A nanobody against UPF0235 protein VDG1235_2232: a walk through its designs

Target, UPF0235 protein VDG1235_2232 from Verrucomicrobiota: MPSSPTSQHILSVKVLPNASRSEIAGWLEDGSLKIRIQSPPQDGKANKALIAFLAKETGVSKNQISIARGETSRQKLIAFERLSSSQWQRLPRP

Starting nanobody, with both chains numbered sequentially from their first residue: QVQLVESGGGLAQAGGSLRLSCAASGRTLGNYIMAWFRQPPGKEREFVAAGFWIIGSTYYADSVKGRFTISRDNAKNTVYLQMNSLKPEDTAVYYCAAANILNSDDPSFFAYWGQGTQVTVSS

Structure prediction before any mutation:
Amino acid sequence: MPSSPTSQHILSVKVLPNASRSEIAGWLEDGSLKIRIQSPPQDGKANKALIAFLAKETGVSKNQISIARGETSRQKLIAFERLSSSQWQRLPRP
Amino acid sequence: QVQLVESGGGLAQAGGSLRLSCAASGRTLGNYIMAWFRQPPGKEREFVAAGFWIIGSTYYADSVKGRFTISRDNAKNTVYLQMNSLKPEDTAVYYCAAANILNSDDPSFFAYWGQGTQVTVSS
Repeated sequence: MPSSPTSQHILSVKVLPNASRSEIAGWLEDGSLKIRIQSPPQDGKANKALIAFLAKETGVSKNQISIARGETSRQKLIAFERLSSSQWQRLPRP
Repeated sequence: QVQLVESGGGLAQAGGSLRLSCAASGRTLGNYIMAWFRQPPGKEREFVAAGFWIIGSTYYADSVKGRFTISRDNAKNTVYLQMNSLKPEDTAVYYCAAANILNSDDPSFFAYWGQGTQVTVSS
């Protein structure tokens, strides 16, 4: 099952907390999505806000999103369960 | 922008080998997901293999597991598909593709595509 890419999608993001508003700031040259988050970085608050923001932007529920790597880092891998191509296409084109 | 150019296609005998190359330009392949798809005659484009090197993983369609190997040379900004033990059903146009999201076999997730290279395997 884990050898198939059909059930989970991974997005590389770079997160900037303490922003005045949450927003997608574009695609970085390394292929990561730069995201500003209106939340302090402490006690998982930025992570929770990031998940809520991505859920809103893609239209998936929050329980479909997890942080697969980089929970304490600005550079993170975000896992999406059951992400459709139409949901993916709600994000800006690179 | 990323531009992808495939090469290395051609005619092979059943049981033979070919190596496809996909040269990328415009940006480095960094965190991009690189994949090979193929379109057999009269059929829809289908997933072959993908490399998710930022997580250290590769994935293969069941029909090619053990015969095909995807690899990357970062210095040359090039992705390869080594195709061994070729079968007539491997006949297809092979496409290199890139995406900013990992772990997908759905072509609609891929933003960048090459023009394709024909592989023909005779019996």

The structures and binding effects described here are plausible, but all of them were computed and none was measured.

1. After S57->R, the affinity for the target was predicted to be about the same. Residue 57 sits in CDR2 of the binder, and the replacement exchanged a small polar side chain for a long, positively charged one. The starting pose was too uncertain to show what S57 did. In the variant, R57 had no lasting contact with the target, which may be why so large a change mattered so little. The parent sequence stayed as it was.

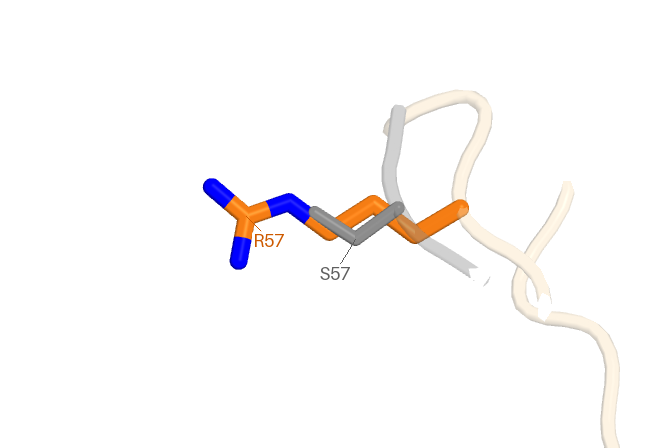
Close-up of S57->R, with the old side chain in gray and the new one in orange; no target residue, which would be blue, is close enough to be drawn. The close-ups each come from a single predicted structure, whose polar contacts are dashed; the discussion ignores those that don't recur across predictions.

2. The R27->D, N100->R variant of the binder was predicted to lose affinity. R27 lies in CDR1 and N100 in CDR3, so one replacement turned a positive charge negative while the other put a positive charge in place of a neutral amide. Neither residue could be placed reliably before or after, so the contacts do not explain the loss. Nor can it be assigned to one replacement, since the two were made together. The parent sequence was kept.

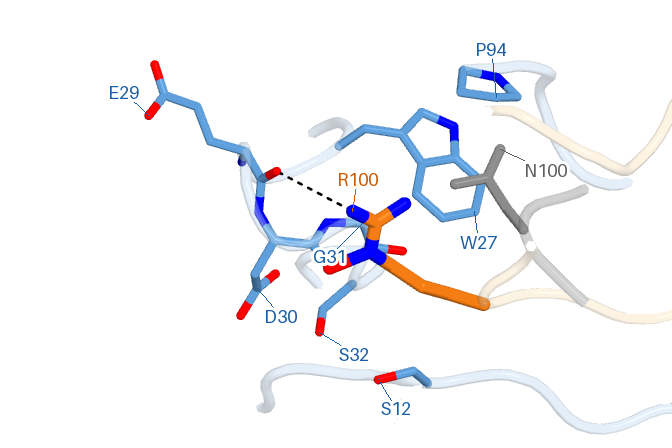
Close-up of N100->R, with target residues S12, W27, E29, D30, G31, S32 and P94.

3. F109->I seems to diminish the predicted affinity. This CDR3 position kept a hydrophobic side chain but lost its aromatic ring. The model placed neither version with confidence, so no contact can be named as lost. The missing ring is a reasonable suspect, though only an inference. The design was set aside and the parent sequence was unchanged.

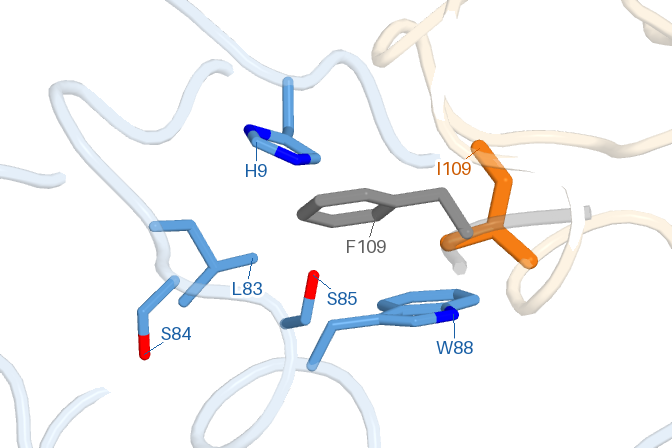
Close-up of F109->I, with target residues H9, L83, S84, S85 and W88.

4. In the Y59->S variant, recognition of the target was predicted to be about as good as before. The replacement removed a large aromatic side chain from CDR2 and left a small polar one. The role of Y59 in the parent sequence was unclear, while S59 only brushed the target's S3. So slight a contact suggests that the serine contributed little, but it does not show what the tyrosine had been doing. The parent sequence was retained.

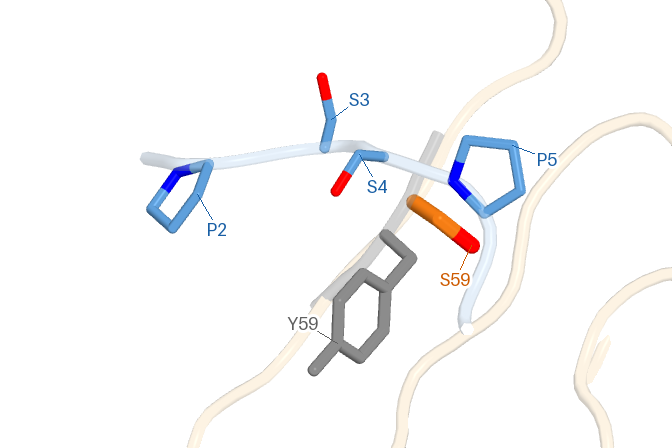
Close-up of Y59->S, with target residues P2, S3, S4 and P5.

5. After N100->H, the affinity for the target was predicted to be lower. This was a single replacement at the CDR3 position that had earlier been changed to arginine alongside R27->D. Histidine is polar, like asparagine, but it is bulkier and carries a ring. That extra bulk may have suited the site poorly. Neither side chain had a dependable position, however, so the contacts cannot confirm it. The parent sequence remained the same.

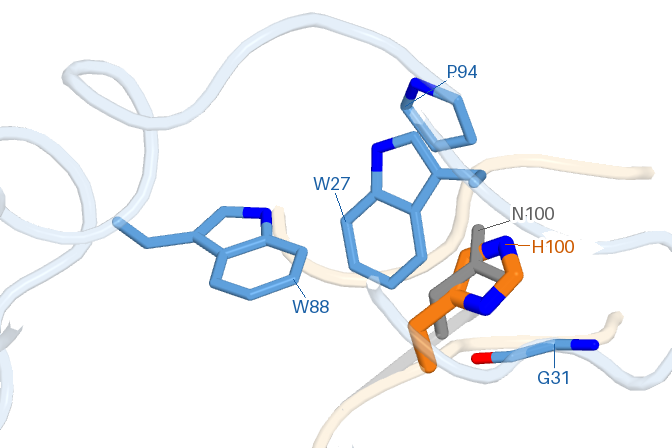
Close-up of N100->H, with target residues W27, G31, W88 and P94.

6. The Y112->F variant of the binder was predicted to gain affinity. Near the end of CDR3, this replacement removed only the tyrosine's hydroxyl group and kept the aromatic ring. Y112 had no reliable placement, whereas F112 rested against the target's P94. A purely nonpolar ring probably suits a proline neighbor, although the uncertain earlier pose prevents a direct comparison. Y112->F was carried forward into the parent sequence.

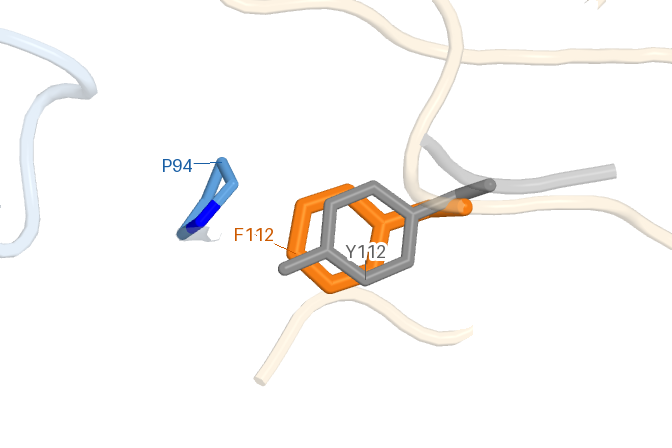
Close-up of Y112->F, with target residue P94.

7. I54->L seems to enhance the predicted affinity. In CDR2, the backbone of residue 54 hydrogen-bonded to the target's R69 both before and after the replacement. What changed was the side chain, since L54 also packed against L77. Elsewhere, the binder's N31 side chain lost a hydrogen bond to the backbone of the target's D30. The new hydrophobic contact with L77 may have outweighed that loss. I54->L joined Y112->F in the parent sequence.

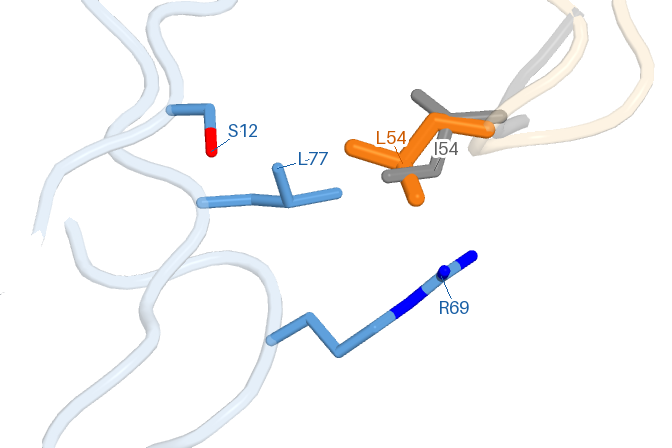
Close-up of I54->L, with target residues S12, R69 and L77.

8. In the S104->T variant, recognition of the target was predicted to be much poorer. S104, in CDR3, had made only a light contact with the target's S3. Threonine keeps the hydroxyl group and adds a methyl, yet T104 could not be placed with confidence. The added bulk may have been unwelcome, but so weak a starting contact does not account for so large a drop. The parent sequence was not changed.

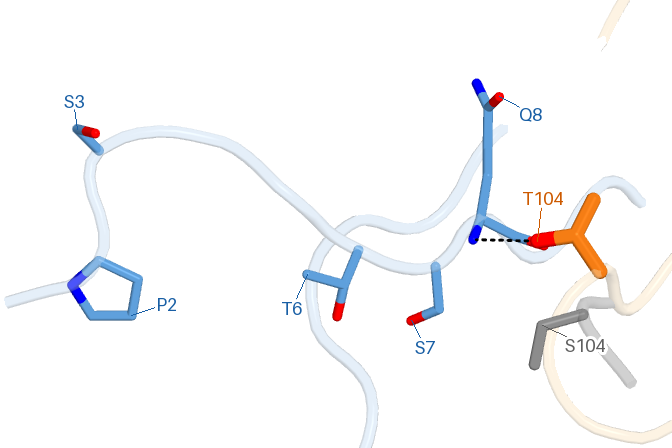
Close-up of S104->T, with target residues P2, S3, T6, S7 and Q8.

9. After I101->L, the affinity for the target was predicted to be much lower. I101, in CDR3, packed against the target's H9, I10, L11 and W88. L101 kept all of those neighbors and added L83. The two side chains are equally hydrophobic in character and differ in where they branch, so shape may have mattered here. The listed contacts do not explain the result, and on their own would have suggested the opposite. I101 stayed in the parent sequence.

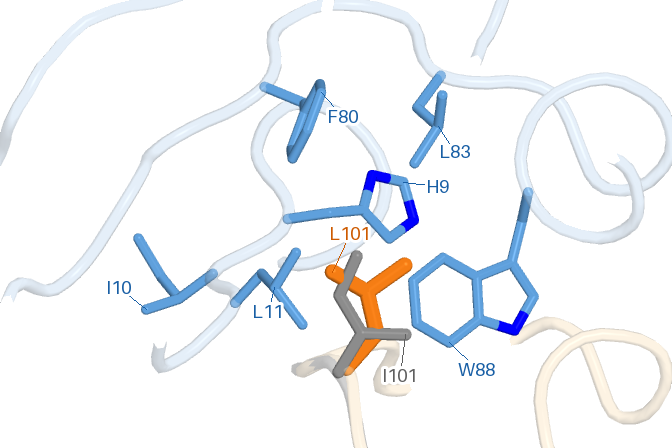
Close-up of I101->L, with target residues H9, I10, L11, F80, L83 and W88.

10. The G30->S variant of the binder was predicted to lose affinity. The replacement gave this CDR1 position a small polar side chain where there had been none. Both G30 and S30 touched the target's D30 only lightly. The neighboring N31 even gained a side-chain hydrogen bond to the backbone of D30 and packed against G31 of the target. These contacts leave the loss unexplained. The parent sequence kept its glycine.

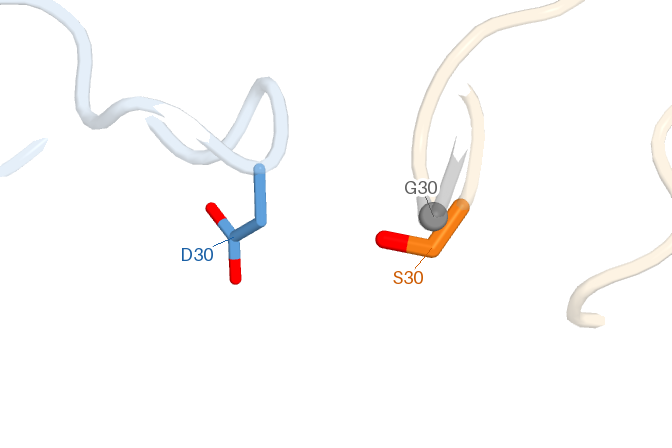
Close-up of G30->S, with target residue D30.

11. S104->T together with D105->I seems to diminish the predicted affinity. In CDR3, T104 lightly touched the target's S3, S4, P5 and H9, where S104 had met only S3. D105 had packed against P2, while I105 packed against P5. N31 gained a side-chain hydrogen bond to the backbone of D30, and the backbone of N103 gained one to S4. In exchange, F52 moved its packing from I10 to P5, and I101 lost its packing on I10 and L11. Losing those hydrophobic contacts of I101 may have cost more than the gains returned. The pair does not reveal which replacement was responsible, and the parent sequence stood.

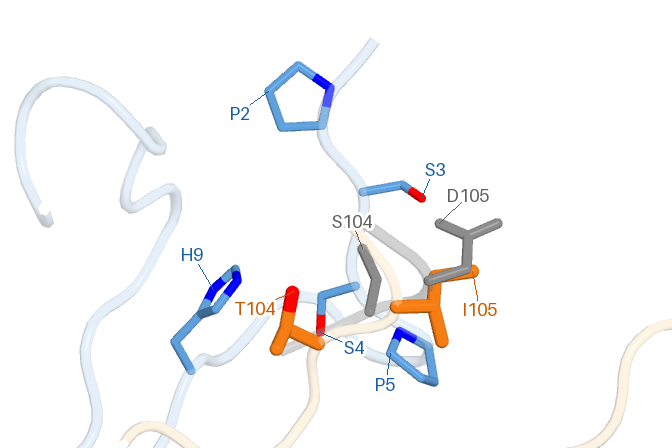
Close-up of S104->T and D105->I, with target residues P2, S3, S4, P5 and H9.

12. In the G30->S, S104->T variant, recognition of the target was predicted to be much poorer. S30 in CDR1 no longer held even the light contact that G30 had made with the target's D30. T104 in CDR3 brushed S3 and S4, where S104 had touched S3 alone. N31 lost a backbone-to-backbone hydrogen bond with D30, and I101 lost its packing on L11. Those losses fit a weaker interface, though they cannot be divided between the two replacements. The parent sequence was left alone.

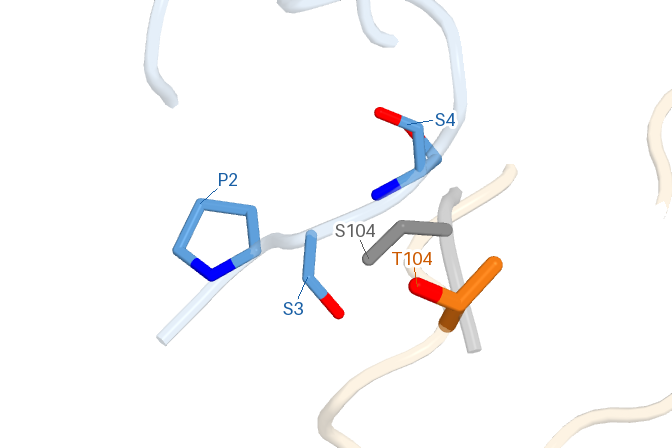
Close-up of S104->T, with target residues P2, S3 and S4.

13. After L54->A and N100->S, the affinity for the target was predicted to be much lower. In CDR2, L54 had packed on the target's L77 while its backbone hydrogen-bonded to R69. In CDR3, N100 had packed against W27, W88 and P94, and its side chain had hydrogen-bonded to the backbone of G31. Neither A54 nor S100 could be placed reliably. Both new side chains are smaller, so they may have been unable to fill the same space. Their separate shares of the loss are unknown. L54 and N100 remained in the parent sequence.

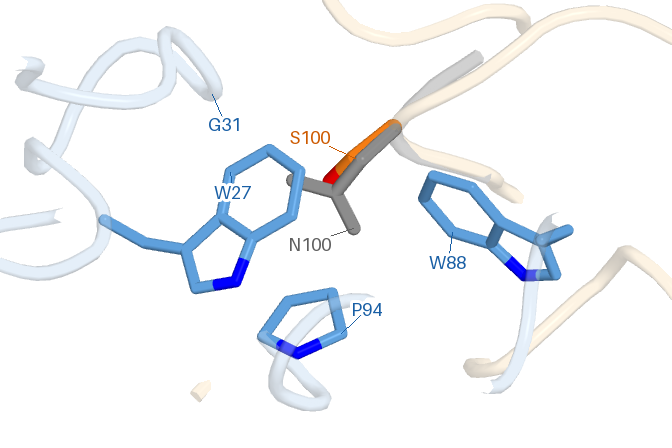
Close-up of N100->S, with target residues W27, G31, W88 and P94.

14. The D106->E variant of the binder was predicted to lose much of its affinity. This CDR3 replacement preserved the negative charge but lengthened the side chain. D106 had only lightly touched the target's S85, and E106 had no dependable position. Because the charge was unchanged, the extra length is the likelier problem. Still, the faint original contact does not explain a loss of this size. The parent sequence retained D106.

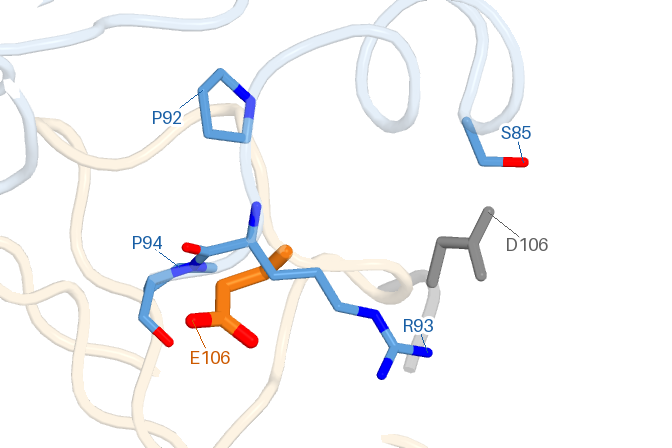
Close-up of D106->E, the variant laid onto the earlier design's pose, with target residues S85, P92, R93 and P94.

15. I33->E seems to enhance the predicted affinity. This CDR1 replacement put a negatively charged side chain where a hydrophobic one had been, yet neither I33 nor E33 held a steady contact with the target. The changes appeared elsewhere: the N31 side chain hydrogen-bonded to the backbone of D30, and the backbone of L102 hydrogen-bonded to H9. Any benefit was therefore probably indirect, acting through the binder's own loops. I33->E was added to the parent sequence.

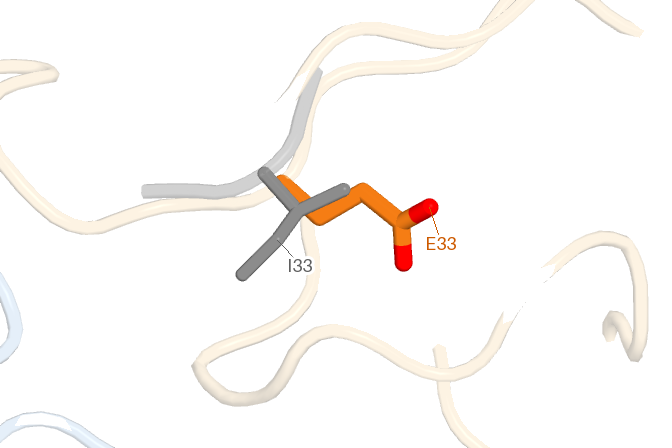
Close-up of I33->E; no target residue is close enough to be drawn.

16. In the F52->A, D105->I variant, recognition of the target was predicted to be better. In CDR2, F52 had packed on the target's I10, while A52 made no steady contact. I55 packed on I10 instead, perhaps because the smaller alanine left it room. In CDR3, D105 had lightly touched P2 and S4, and I105 lightly touched P2 and S3. The side chain of N103 gained a hydrogen bond to the backbone of Q8. There were losses too: I101 no longer packed on I10, the L102 backbone lost its hydrogen bond to H9, and S104 left P5. The gain belongs to the pair, not to either replacement alone. Both were carried into the parent sequence.

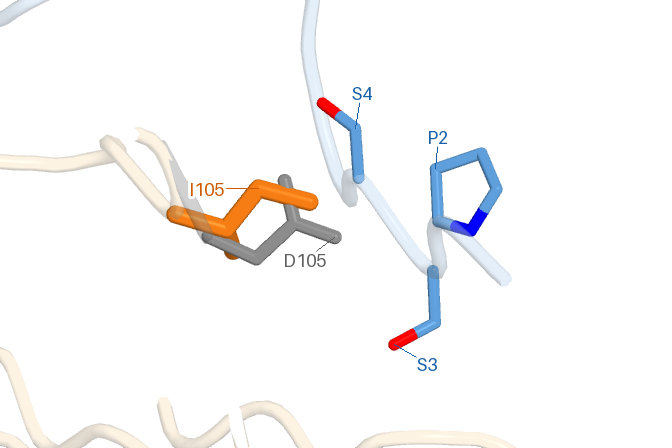
Close-up of D105->I, with target residues P2, S3 and S4.

The best design overall carried Y112->F, I54->L, I33->E, F52->A and D105->I, and was predicted to bind far better than the starting nanobody: QVQLVESGGGLAQAGGSLRLSCAASGRTLGNYEMAWFRQPPGKEREFVAAGAWLIGSTYYADSVKGRFTISRDNAKNTVYLQMNSLKPEDTAVYYCAAANILNSIDPSFFAFWGQGTQVTVSS

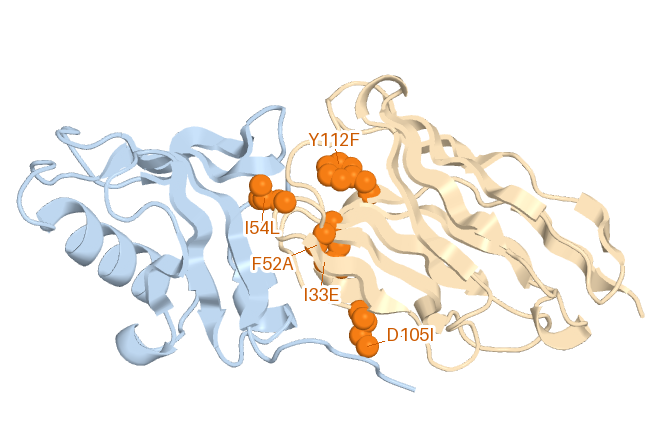
The whole final complex, with the target in pale blue, the binder in pale orange, and the side chains that differ from the start as orange spheres.

What this target wants from a binder

The predictions favor a CDR3 that covers the target's hydrophobic surface around H9, I10, L11, W88 and P94. I101 should stay isoleucine, since even leucine was predicted to be much worse. F109 should stay aromatic: in the final model it packed on H9, L83, S84, S85 and W88, and isoleucine was predicted to be weaker. Position 112 favored phenylalanine over tyrosine, beside P94.

N100 is best left as asparagine, which combined packing on W27, W88 and P94 with a hydrogen bond to the backbone of G31. Histidine alone was predicted to be worse. Arginine and serine also appeared in weaker designs, but each came with a second replacement.

In CDR2, leucine at 54 was favored over isoleucine, while the loss seen with alanine was shared with N100->S. In CDR1, the final model had N31 bonded to D30 and S32, and R27 beside the oppositely charged E29. N31 was never varied, and R27 only as part of a pair, so their importance is less certain.

Small changes near the contacts deserve caution. The predictions disfavored serine at 30, threonine at 104 and glutamate at 106, even where the contacts gave little warning. Positions 57 and 59 looked more tolerant in the starting sequence. Glutamate at 33 was favored without touching the target. Alanine at 52 and isoleucine at 105 were favored only as a pair, and isoleucine at 105 had earlier been part of a weaker design with S104->T.